Shaping a nanobody against a ribonuclease P protein

A phenylalanine on a helix, its ring available to a binding partner, is the landmark of this site on the ribonuclease P protein component from Barnesiella. Beside it lie strands bearing hydrophobic side chains, with several arginines and an aspartate nearby. The binder is a nanobody of 122 residues.

Target sequence: MNDHKLPKNEKLCSRTAIDRLFAEGSSFIVYPIRVVYRIDDSESAPPRFFINIPKRNFKRAVKRVYLRRRIREAYRLNKQILTEPLSRQSRTAHLAFLYLDKNLNDFHFIEKKVVEILERLARKIESQQTPS

Starting nanobody: QVQLQESGGGLVQAGGSLRLSCAAAGRTFDIFMMGWFRQAPGKEREFVGTMNLFLDIAYYADSVKGRFIISRDNAKNTVYLQMNSLKPEDTAVYYCAARALGEDRPNKYKYWGQGTQVTVSS

This is the structural model for those sequences.
């Protein structure tokens, strides 16, 4: 089976949705990944995302595939950190993971950073109901 | 606060080429899209082309597709418009424009340069 394939209901591929993500979204960096995100109140569905590994930093496709697989797997193993709070609020999210480094990183390092990203997103979702 | 500065305009004969540059300065961290518009005398400003800088993808108006190429400098905050096979109808003031993440509505550019004149003679 294609264990590295992203399920269709979690893949962000609509041009309109991607344009809206950048126009309306917010971002932060957990180096080496920039995340762009938009929280959506209009439906209760699994989050959708895509991963961008810029060709200008990685000319060889094998390196881009390596990084996409590691980020996707890190998300798959840890996504409940984000999906549980979203489901509780009947919300969803659109995400982009943008790889910033020019070097490869191993899975353990990438997973640590993805977990940190998911935890920050969860906190933002929960904190939106408490003014500071 | 982003400042955009165009350069590279000038006079060229039909069939010729020019390369425009747009340099961005200031708070450029969230600039995700930089592109080009043009305005001929007495006409409305029209879209020419743009690049999503996060995705490294360029988009073009049909009138210039295949003749104009947008590229960027990896050292950065600069995009280029290579204009080939120029026609007199390409004569216009060319404006660089930019969008910041979360600051604009779809298809709306917040930051604009002062413009650079391109004149294509027959």
């Amino acid at each position: 089976m294609n264990d590295h394939k992203l399920p269709k209901n979690e893949k962000l591929c609509s041009r309109t949705a991607i344009d809206r993500l950048f126009a309306e979204g917010s971002s932060f960096i957990v180096y080496p990944i920039r995340v762009v995100y938009r929280i959506d109140d209009s439906e209760s569905a699994p989050p959708r995302f895509f991963i961008n590994i810029p060709k200008r930093n990685f000319k060889r496709a094998v390196k881009r595939v390596y990084l996409r697989r590691r980020i996707r797997e890190a998300y798959r193993l840890n996504k409940q950190i984000l999906t549980e709070p979203l489901s509780r609020q009947s919300r969803t999210a659109h995400l982009a993971f943008l790889y910033l480094d020019k070097n490869l990183n191993d899975f353990h390092f990438i997973e640590k950073k993805v977990v940190e990203i998911l935890e920050r997103l969860a906190r933002k979702i929960e904190s939106q109901q408490t003014p500071s | 606060q982003v400042q955009l500065q165009e350069s590279g305009g000038g006079l060229v004969q039909a069939g010729g080429s020019l390369r425009l540059s747009c340099a961005a300065a200031g708070r450029t961290f969230d600039i995700f899209m930089m592109g080009w518009f043009r305005q001929a005398p007495g006409k409305e400003r029209e879209f020419v082309g743009t690049m999503n800088l996060f995705l490294d993808i360029a988009y073009y108006a049909d009138s210039v597709k295949g003749r104009f190429i947008i590229s960027r400098d990896n050292a950065k905050n600069t995009v280029y418009l290579q204009m080939n096979s120029l026609k007199p109808e390409d004569t216009a003031v060319y404006y660089c424009a930019a969008r910041a993440l979360g600051e604009d509505r779809p298809n709306k550019y917040k930051y604009w340069g002062q413009g650079t004149q391109v004149t294509v003679s027959s």

All structures and binding effects here come from computation, not from experiment. Numbering runs sequentially along each chain and follows no antibody scheme. Every swap is made in the binder, and each trial is compared with the template, the best design so far. At the start, all three binder loops, CDR1, CDR2 and CDR3, touch the landmark, target Phe22.

The first trial changes asparagine 52 to aspartate in CDR2 and glycine 102 to phenylalanine in CDR3. The asparagine only grazes target Phe22, while the glycine makes backbone hydrogen bonds with target Phe22, Ala23 and Gly25. The modelled interface deteriorates sharply, and no reliable pose emerges. A ring may not fit where the backbones come so close, but the new charge could also be responsible.

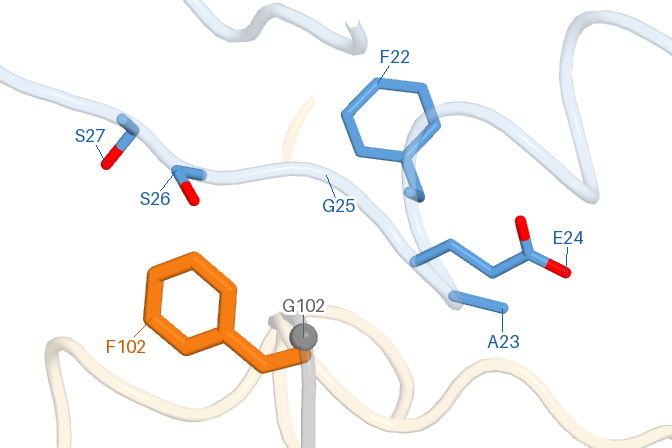
Glycine 102 to phenylalanine is laid onto the earlier pose near target Phe22, Ala23 and Gly25, with the old side chain gray, the new one orange and target residues blue. In every panel, a dashed line is a polar contact in that particular model; the text goes by what most predictions agree on, which may be fewer bonds.

Trial 2 changes leucine 101 to serine, at a CDR3 position that rests against target Phe22 and Val36. The variant underperforms in silico. Serine hydrogen-bonds to target Ser27 and Arg34, but the binder shifts, and its Phe54 loses touch with target Phe22 and Val36. The new polar contacts apparently do not repay the lost hydrophobic packing.

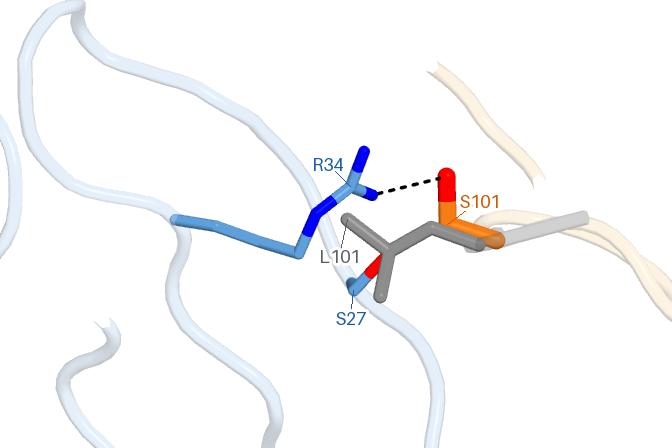
Leucine 101 to serine is shown by target Ser27 and Arg34, with the old binder laid onto the new pose.

Trial 3 pairs phenylalanine 32 to tryptophan, in CDR1, with leucine 101 to alanine. Both original residues lean on target Phe22, and the leucine also reaches target Val36. The pair is predicted to be severely damaging, leaving no dependable pose. The larger ring may crowd the helix, or alanine may leave a hollow; the trial cannot separate these effects.

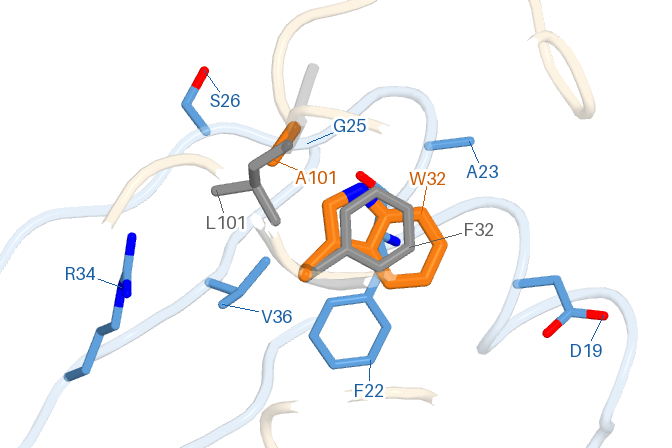
Phenylalanine 32 to tryptophan and leucine 101 to alanine are laid onto the earlier pose near target Phe22 and Val36.

Trial 4 combines phenylalanine 54 to tyrosine with proline 106 to tryptophan. The phenylalanine, in CDR2, packs against target Phe22, Arg34, Val36 and Leu98 and makes a backbone hydrogen bond to target Asn52. The proline, in CDR3, touches target Ala23. This design underperforms badly in silico. Tyrosine keeps only the Leu98 contact, tryptophan finds no stable partner, and binder Gly102 loses its bond to target Gly25. Either the added hydroxyl or a reshaped CDR3 could be the cause.

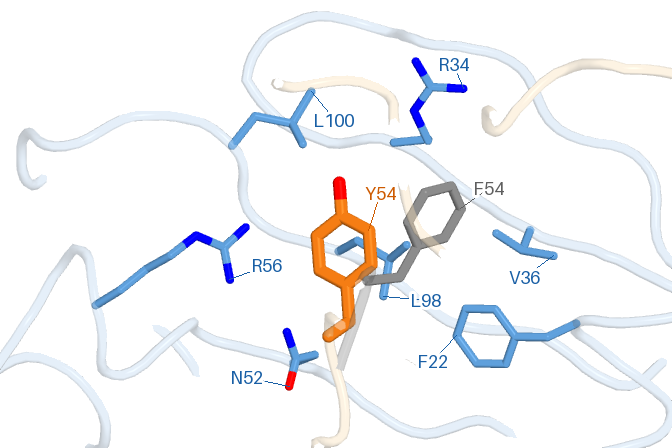
Phenylalanine 54 to tyrosine is shown among target Phe22, Arg34, Val36 and Leu98.

In trial 5 the swaps are methionine 33 to alanine and leucine 55 to isoleucine. The methionine, in CDR1, has no lasting contact with the target, while the leucine, in CDR2, lies against target Phe22, Phe50 and Asn52. The modelled interface improves, and both swaps enter the template. Isoleucine keeps Phe50 and Asn52, and alanine makes no steady contact. Binder Phe32 gains target Ala23 as binder Pro106 loses it, and binder Tyr59 meets target Arg15. The loops may settle more comfortably, though neither swap can be credited alone.

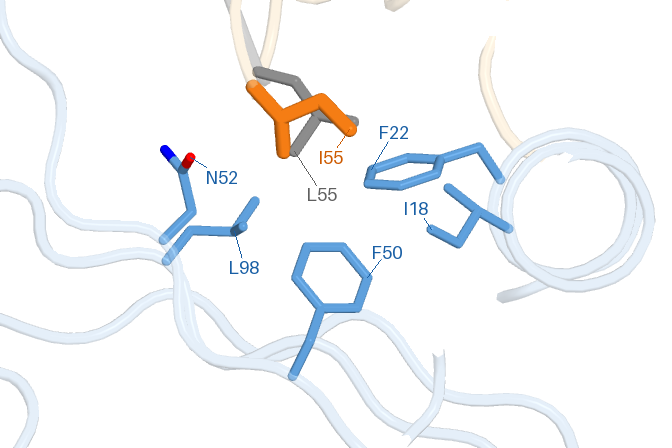
Leucine 55 to isoleucine is shown beside target Phe22, Phe50 and Asn52.

Trial 6 changes tyrosine 59 to arginine, replacing the CDR2 ring that lies against target Arg15. The swap is predicted to be damaging. The new arginine holds no steady contact, and the pose shifts, drawing binder Phe29 and Phe54 off target Arg34. An aromatic ring suits an arginine neighbour, whereas another positive charge probably repels it.

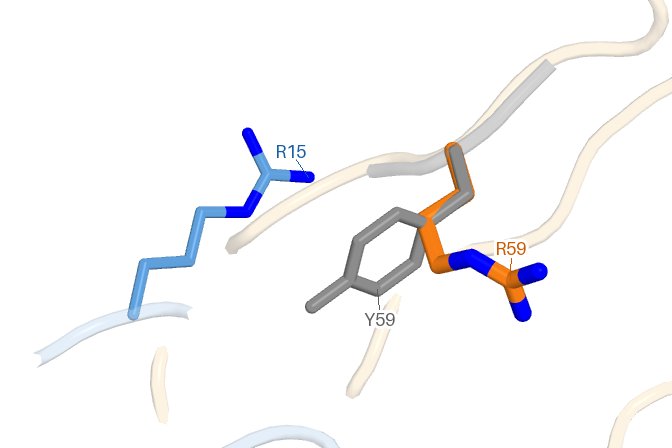
Tyrosine 59 to arginine is shown near target Arg15, with the old binder laid onto the new pose.

Trial 7 changes arginine 99 to leucine in CDR3, where the arginine forms a salt bridge with target Asp19. Here the modelled interface deteriorates drastically, with no trustworthy pose. Leucine cannot pair with a carboxylate, so this single swap suggests that the salt bridge anchors the loop to the helix.

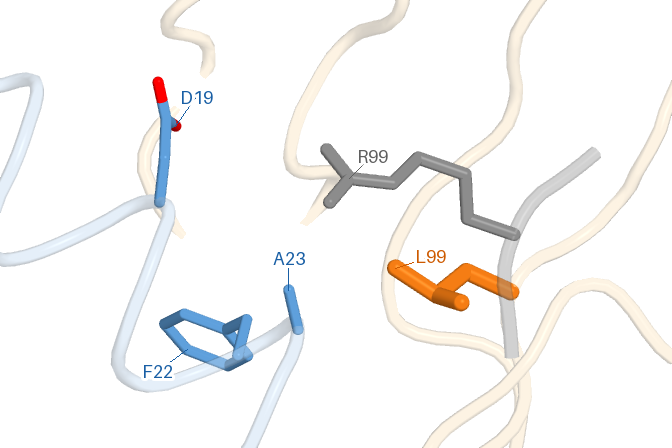
Arginine 99 to leucine is shown near target Asp19, Phe22 and Ala23.

Trial 8 changes glycine 102 to asparagine. In the current template, the glycine's backbone bonds to those of target Phe22 and Ala23. In silico, the variant underperforms. Asparagine merely brushes target Gly25 and Ser26, and the backbone bonds are gone. As the phenylalanine in trial 1 also hints, this close approach seems to leave little room for a side chain.

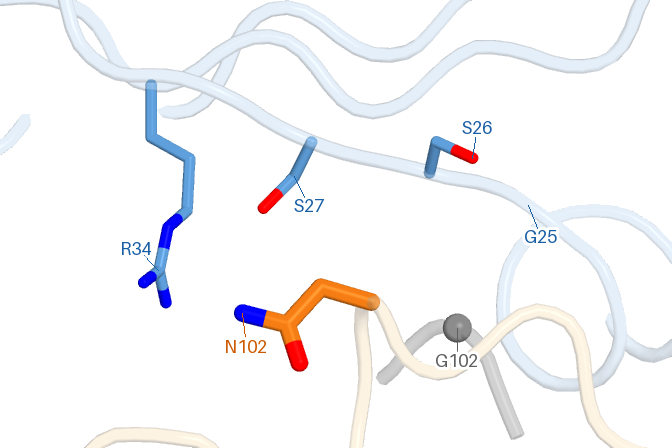
Glycine 102 to asparagine is shown by target Gly25 and Ser26, with the old binder laid onto the new pose.

Trial 9 changes isoleucine 55 to glutamate, at the position that packs against target Phe50 and Asn52. The prediction is one of severe damage, and the binder finds no convincing pose. Burying a carboxylate in this largely nonpolar patch would mean stripping away its water with little in return.

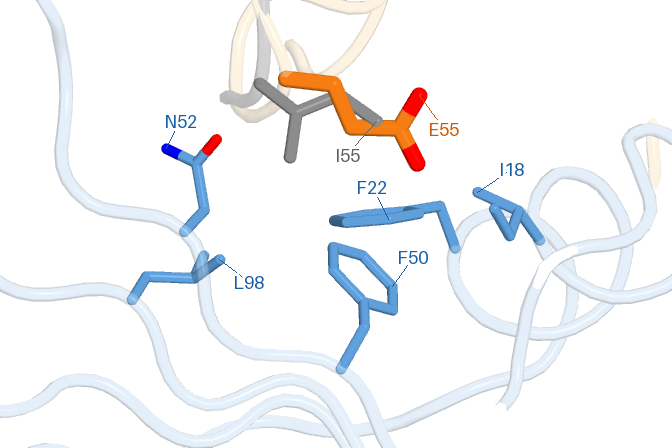
Isoleucine 55 to glutamate is laid onto the earlier pose near target Ile18, Phe50 and Asn52.

Trial 10 changes isoleucine 55 to histidine, again replacing the contact with target Phe50 and Asn52. The modelled interface deteriorates. In a shifted pose, histidine lies against target Arg15, Ile18 and Asp19 and hydrogen-bonds to the aspartate, while binder Phe29 and Phe54 lose target Arg34. Taken with the glutamate, this suggests that the original patch prefers an aliphatic side chain.

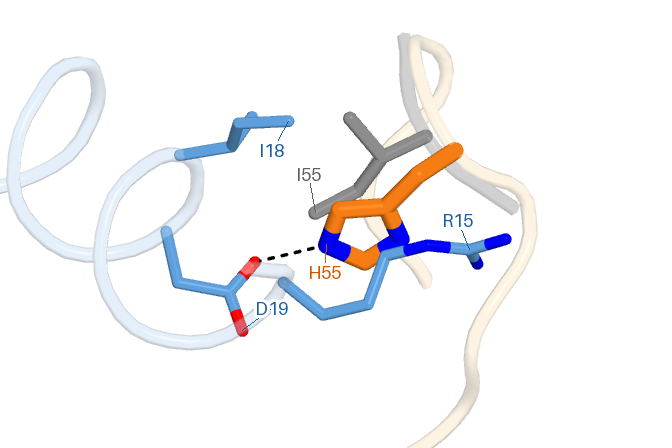
Isoleucine 55 to histidine is shown by target Arg15, Ile18 and Asp19, with the old binder laid onto the new pose.

Trial 11 changes arginine 105 to leucine, at a CDR3 position with no persistent target contact. The swap is predicted to be tolerated, without a clear gain, so the template stands. Leucine just skims target Ala23. Unlike binder Arg99, this arginine has no salt bridge with the target to lose.

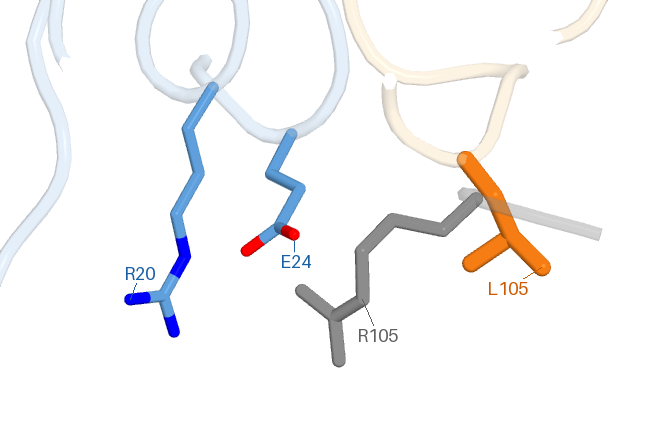
Arginine 105 to leucine is shown near target Arg20 and Glu24.

Trial 12 makes two CDR3 swaps, leucine 101 to threonine and glutamate 103 to aspartate. The leucine now rests on target Ser26 and Val36, and the glutamate lightly touches target Ala23. The design underperforms by a wide margin in silico and yields no reliable pose. A shorter, more polar residue at 101 recalls the serine result, but the shortened acid may contribute too.

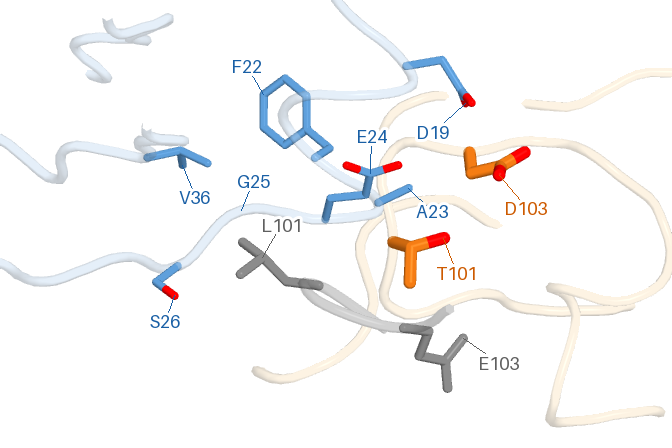
Leucine 101 to threonine and glutamate 103 to aspartate are laid onto the earlier pose near target Ala23, Ser26 and Val36.

Trial 13 changes leucine 101 to histidine, alone, at the same contact with target Ser26 and Val36. The modelled interface deteriorates greatly, and no credible pose remains. Histidine has bulk, but it is flat and polar. Together with the smaller replacements, it suggests that this spot needs both leucine's size and its nonpolar character.

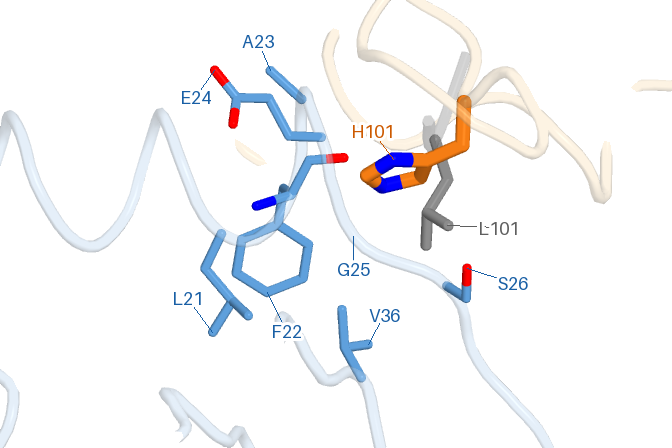
Leucine 101 to histidine is laid onto the earlier pose near target Phe22, Ser26 and Val36.

Trial 14 changes aspartate 104 to glycine in CDR3, where the aspartate makes no steady contact with the target. The swap is predicted to be advantageous and is carried forward. Glycine forms a backbone-to-backbone hydrogen bond with target Ala23, and binder Asn107 gains a backbone hydrogen bond to target Asp19. Glycine's flexibility probably lets the loop draw closer, and removing a negative charge near an acidic stretch of helix may also help.

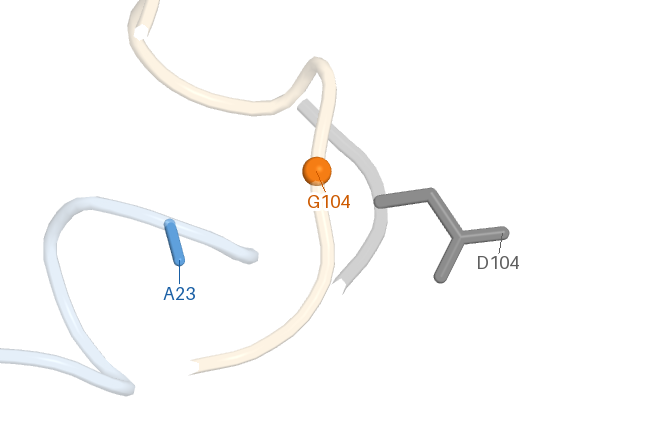
Aspartate 104 to glycine is shown beside target Ala23.

Trial 15 repeats arginine 105 to leucine on the new template, in which the arginine grazes target Ala23. The modelled interface is essentially unchanged, and the arginine stays. Leucine makes the same glancing contact, so this side chain appears peripheral.

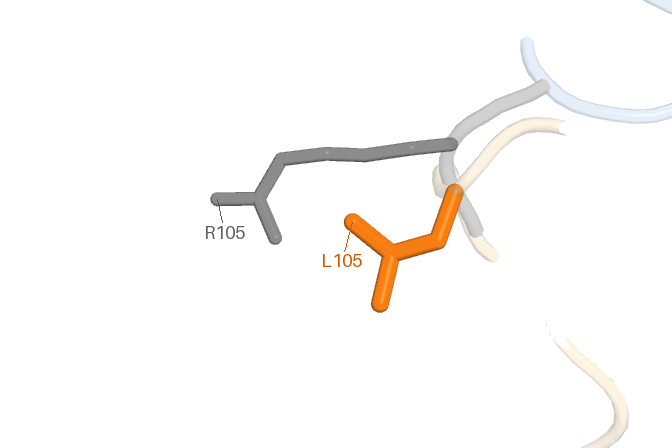
Arginine 105 to leucine is shown with no target residue close enough to draw.

Trial 16 changes alanine 100 to arginine, at a CDR3 position that has no stable target contact. The variant outperforms the template in silico and replaces it. Arginine makes no stable contact either, and binder Leu101 loses one with target Ser27. The contacts do not explain the gain.

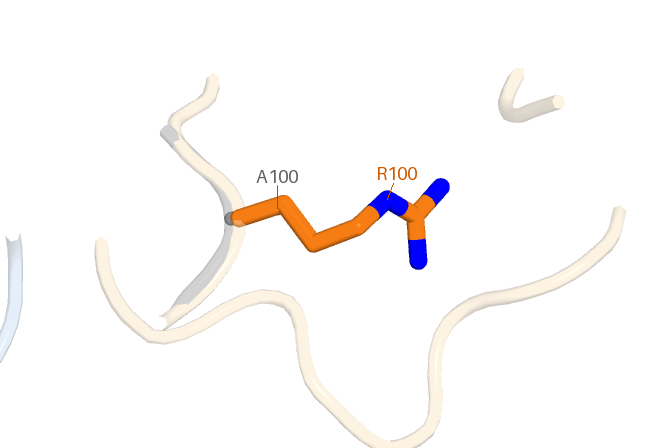
Alanine 100 to arginine is shown, with no target residue within drawing range.

Trial 17 changes phenylalanine 54 to tyrosine, this time alone. The phenylalanine sits against target Phe22, Arg34 and Leu98. The swap is predicted to be tolerated, performing about as well as the template, and is not adopted. Tyrosine keeps those partners and adds target Val36, while binder Leu101 trades Val36 for target Phe22. Since the hydroxyl can be accommodated, suspicion for trial 4 falls on proline 106 to tryptophan, although the template has changed in between.

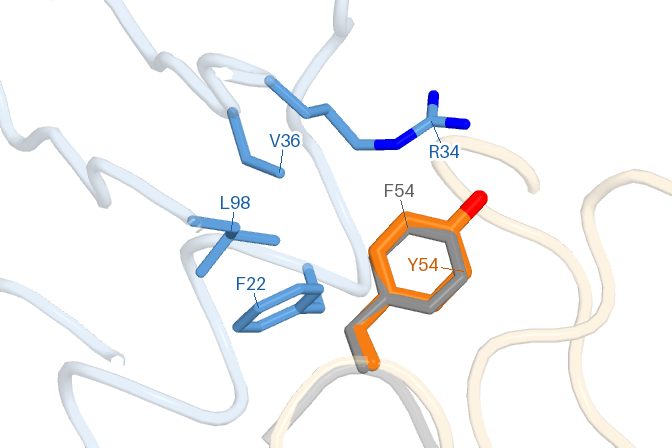
Phenylalanine 54 to tyrosine is shown against target Phe22, Arg34, Val36 and Leu98.

The best design overall is the one from trial 16. It carries methionine 33 to alanine, leucine 55 to isoleucine, alanine 100 to arginine and aspartate 104 to glycine. It far outperforms the starting nanobody in silico, and its interface is predicted with confidence.

Final nanobody: QVQLQESGGGLVQAGGSLRLSCAAAGRTFDIFAMGWFRQAPGKEREFVGTMNLFIDIAYYADSVKGRFIISRDNAKNTVYLQMNSLKPEDTAVYYCAARRLGEGRPNKYKYWGQGTQVTVSS

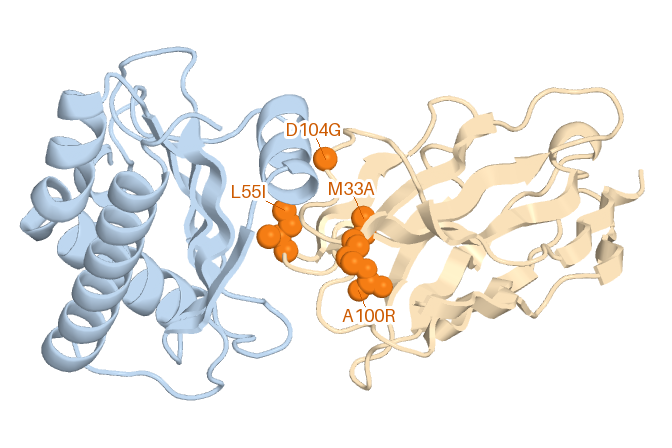
The whole final complex is shown with the target pale blue, the binder pale orange and side chains that differ from the start as orange spheres.

For this target, the predictions favor nonpolar cover over Phe22 and the neighbouring strands. Binder Phe32 lies on target Phe22 and Ala23, and an aromatic ring at binder position 54, phenylalanine or tyrosine, spans target Phe22, Arg34 and Leu98. An aliphatic residue at binder position 55 suits target Phe50 and Asn52, and leucine at 101 suits target Ser26 and Val36.

Along the helix, they favor binder Arg99 opposite target Asp19, binder Tyr59 against target Arg15, and glycines at binder positions 102 and 104, which let CDR3 bond to the target backbone around Ala23. Binder Asp56 also keeps a salt bridge with target Arg56, though no trial tests it. Binder Arg100 is favored for reasons that remain unclear, and position 105 accepts arginine or leucine.

The predictions argue against polar or charged residues at binder positions 55 and 101, a side chain at 102, a positive charge facing target Arg15, and loss of the partner for target Asp19. In these models, a new hydrogen bond does not make up for displacing the hydrophobic core of the interface.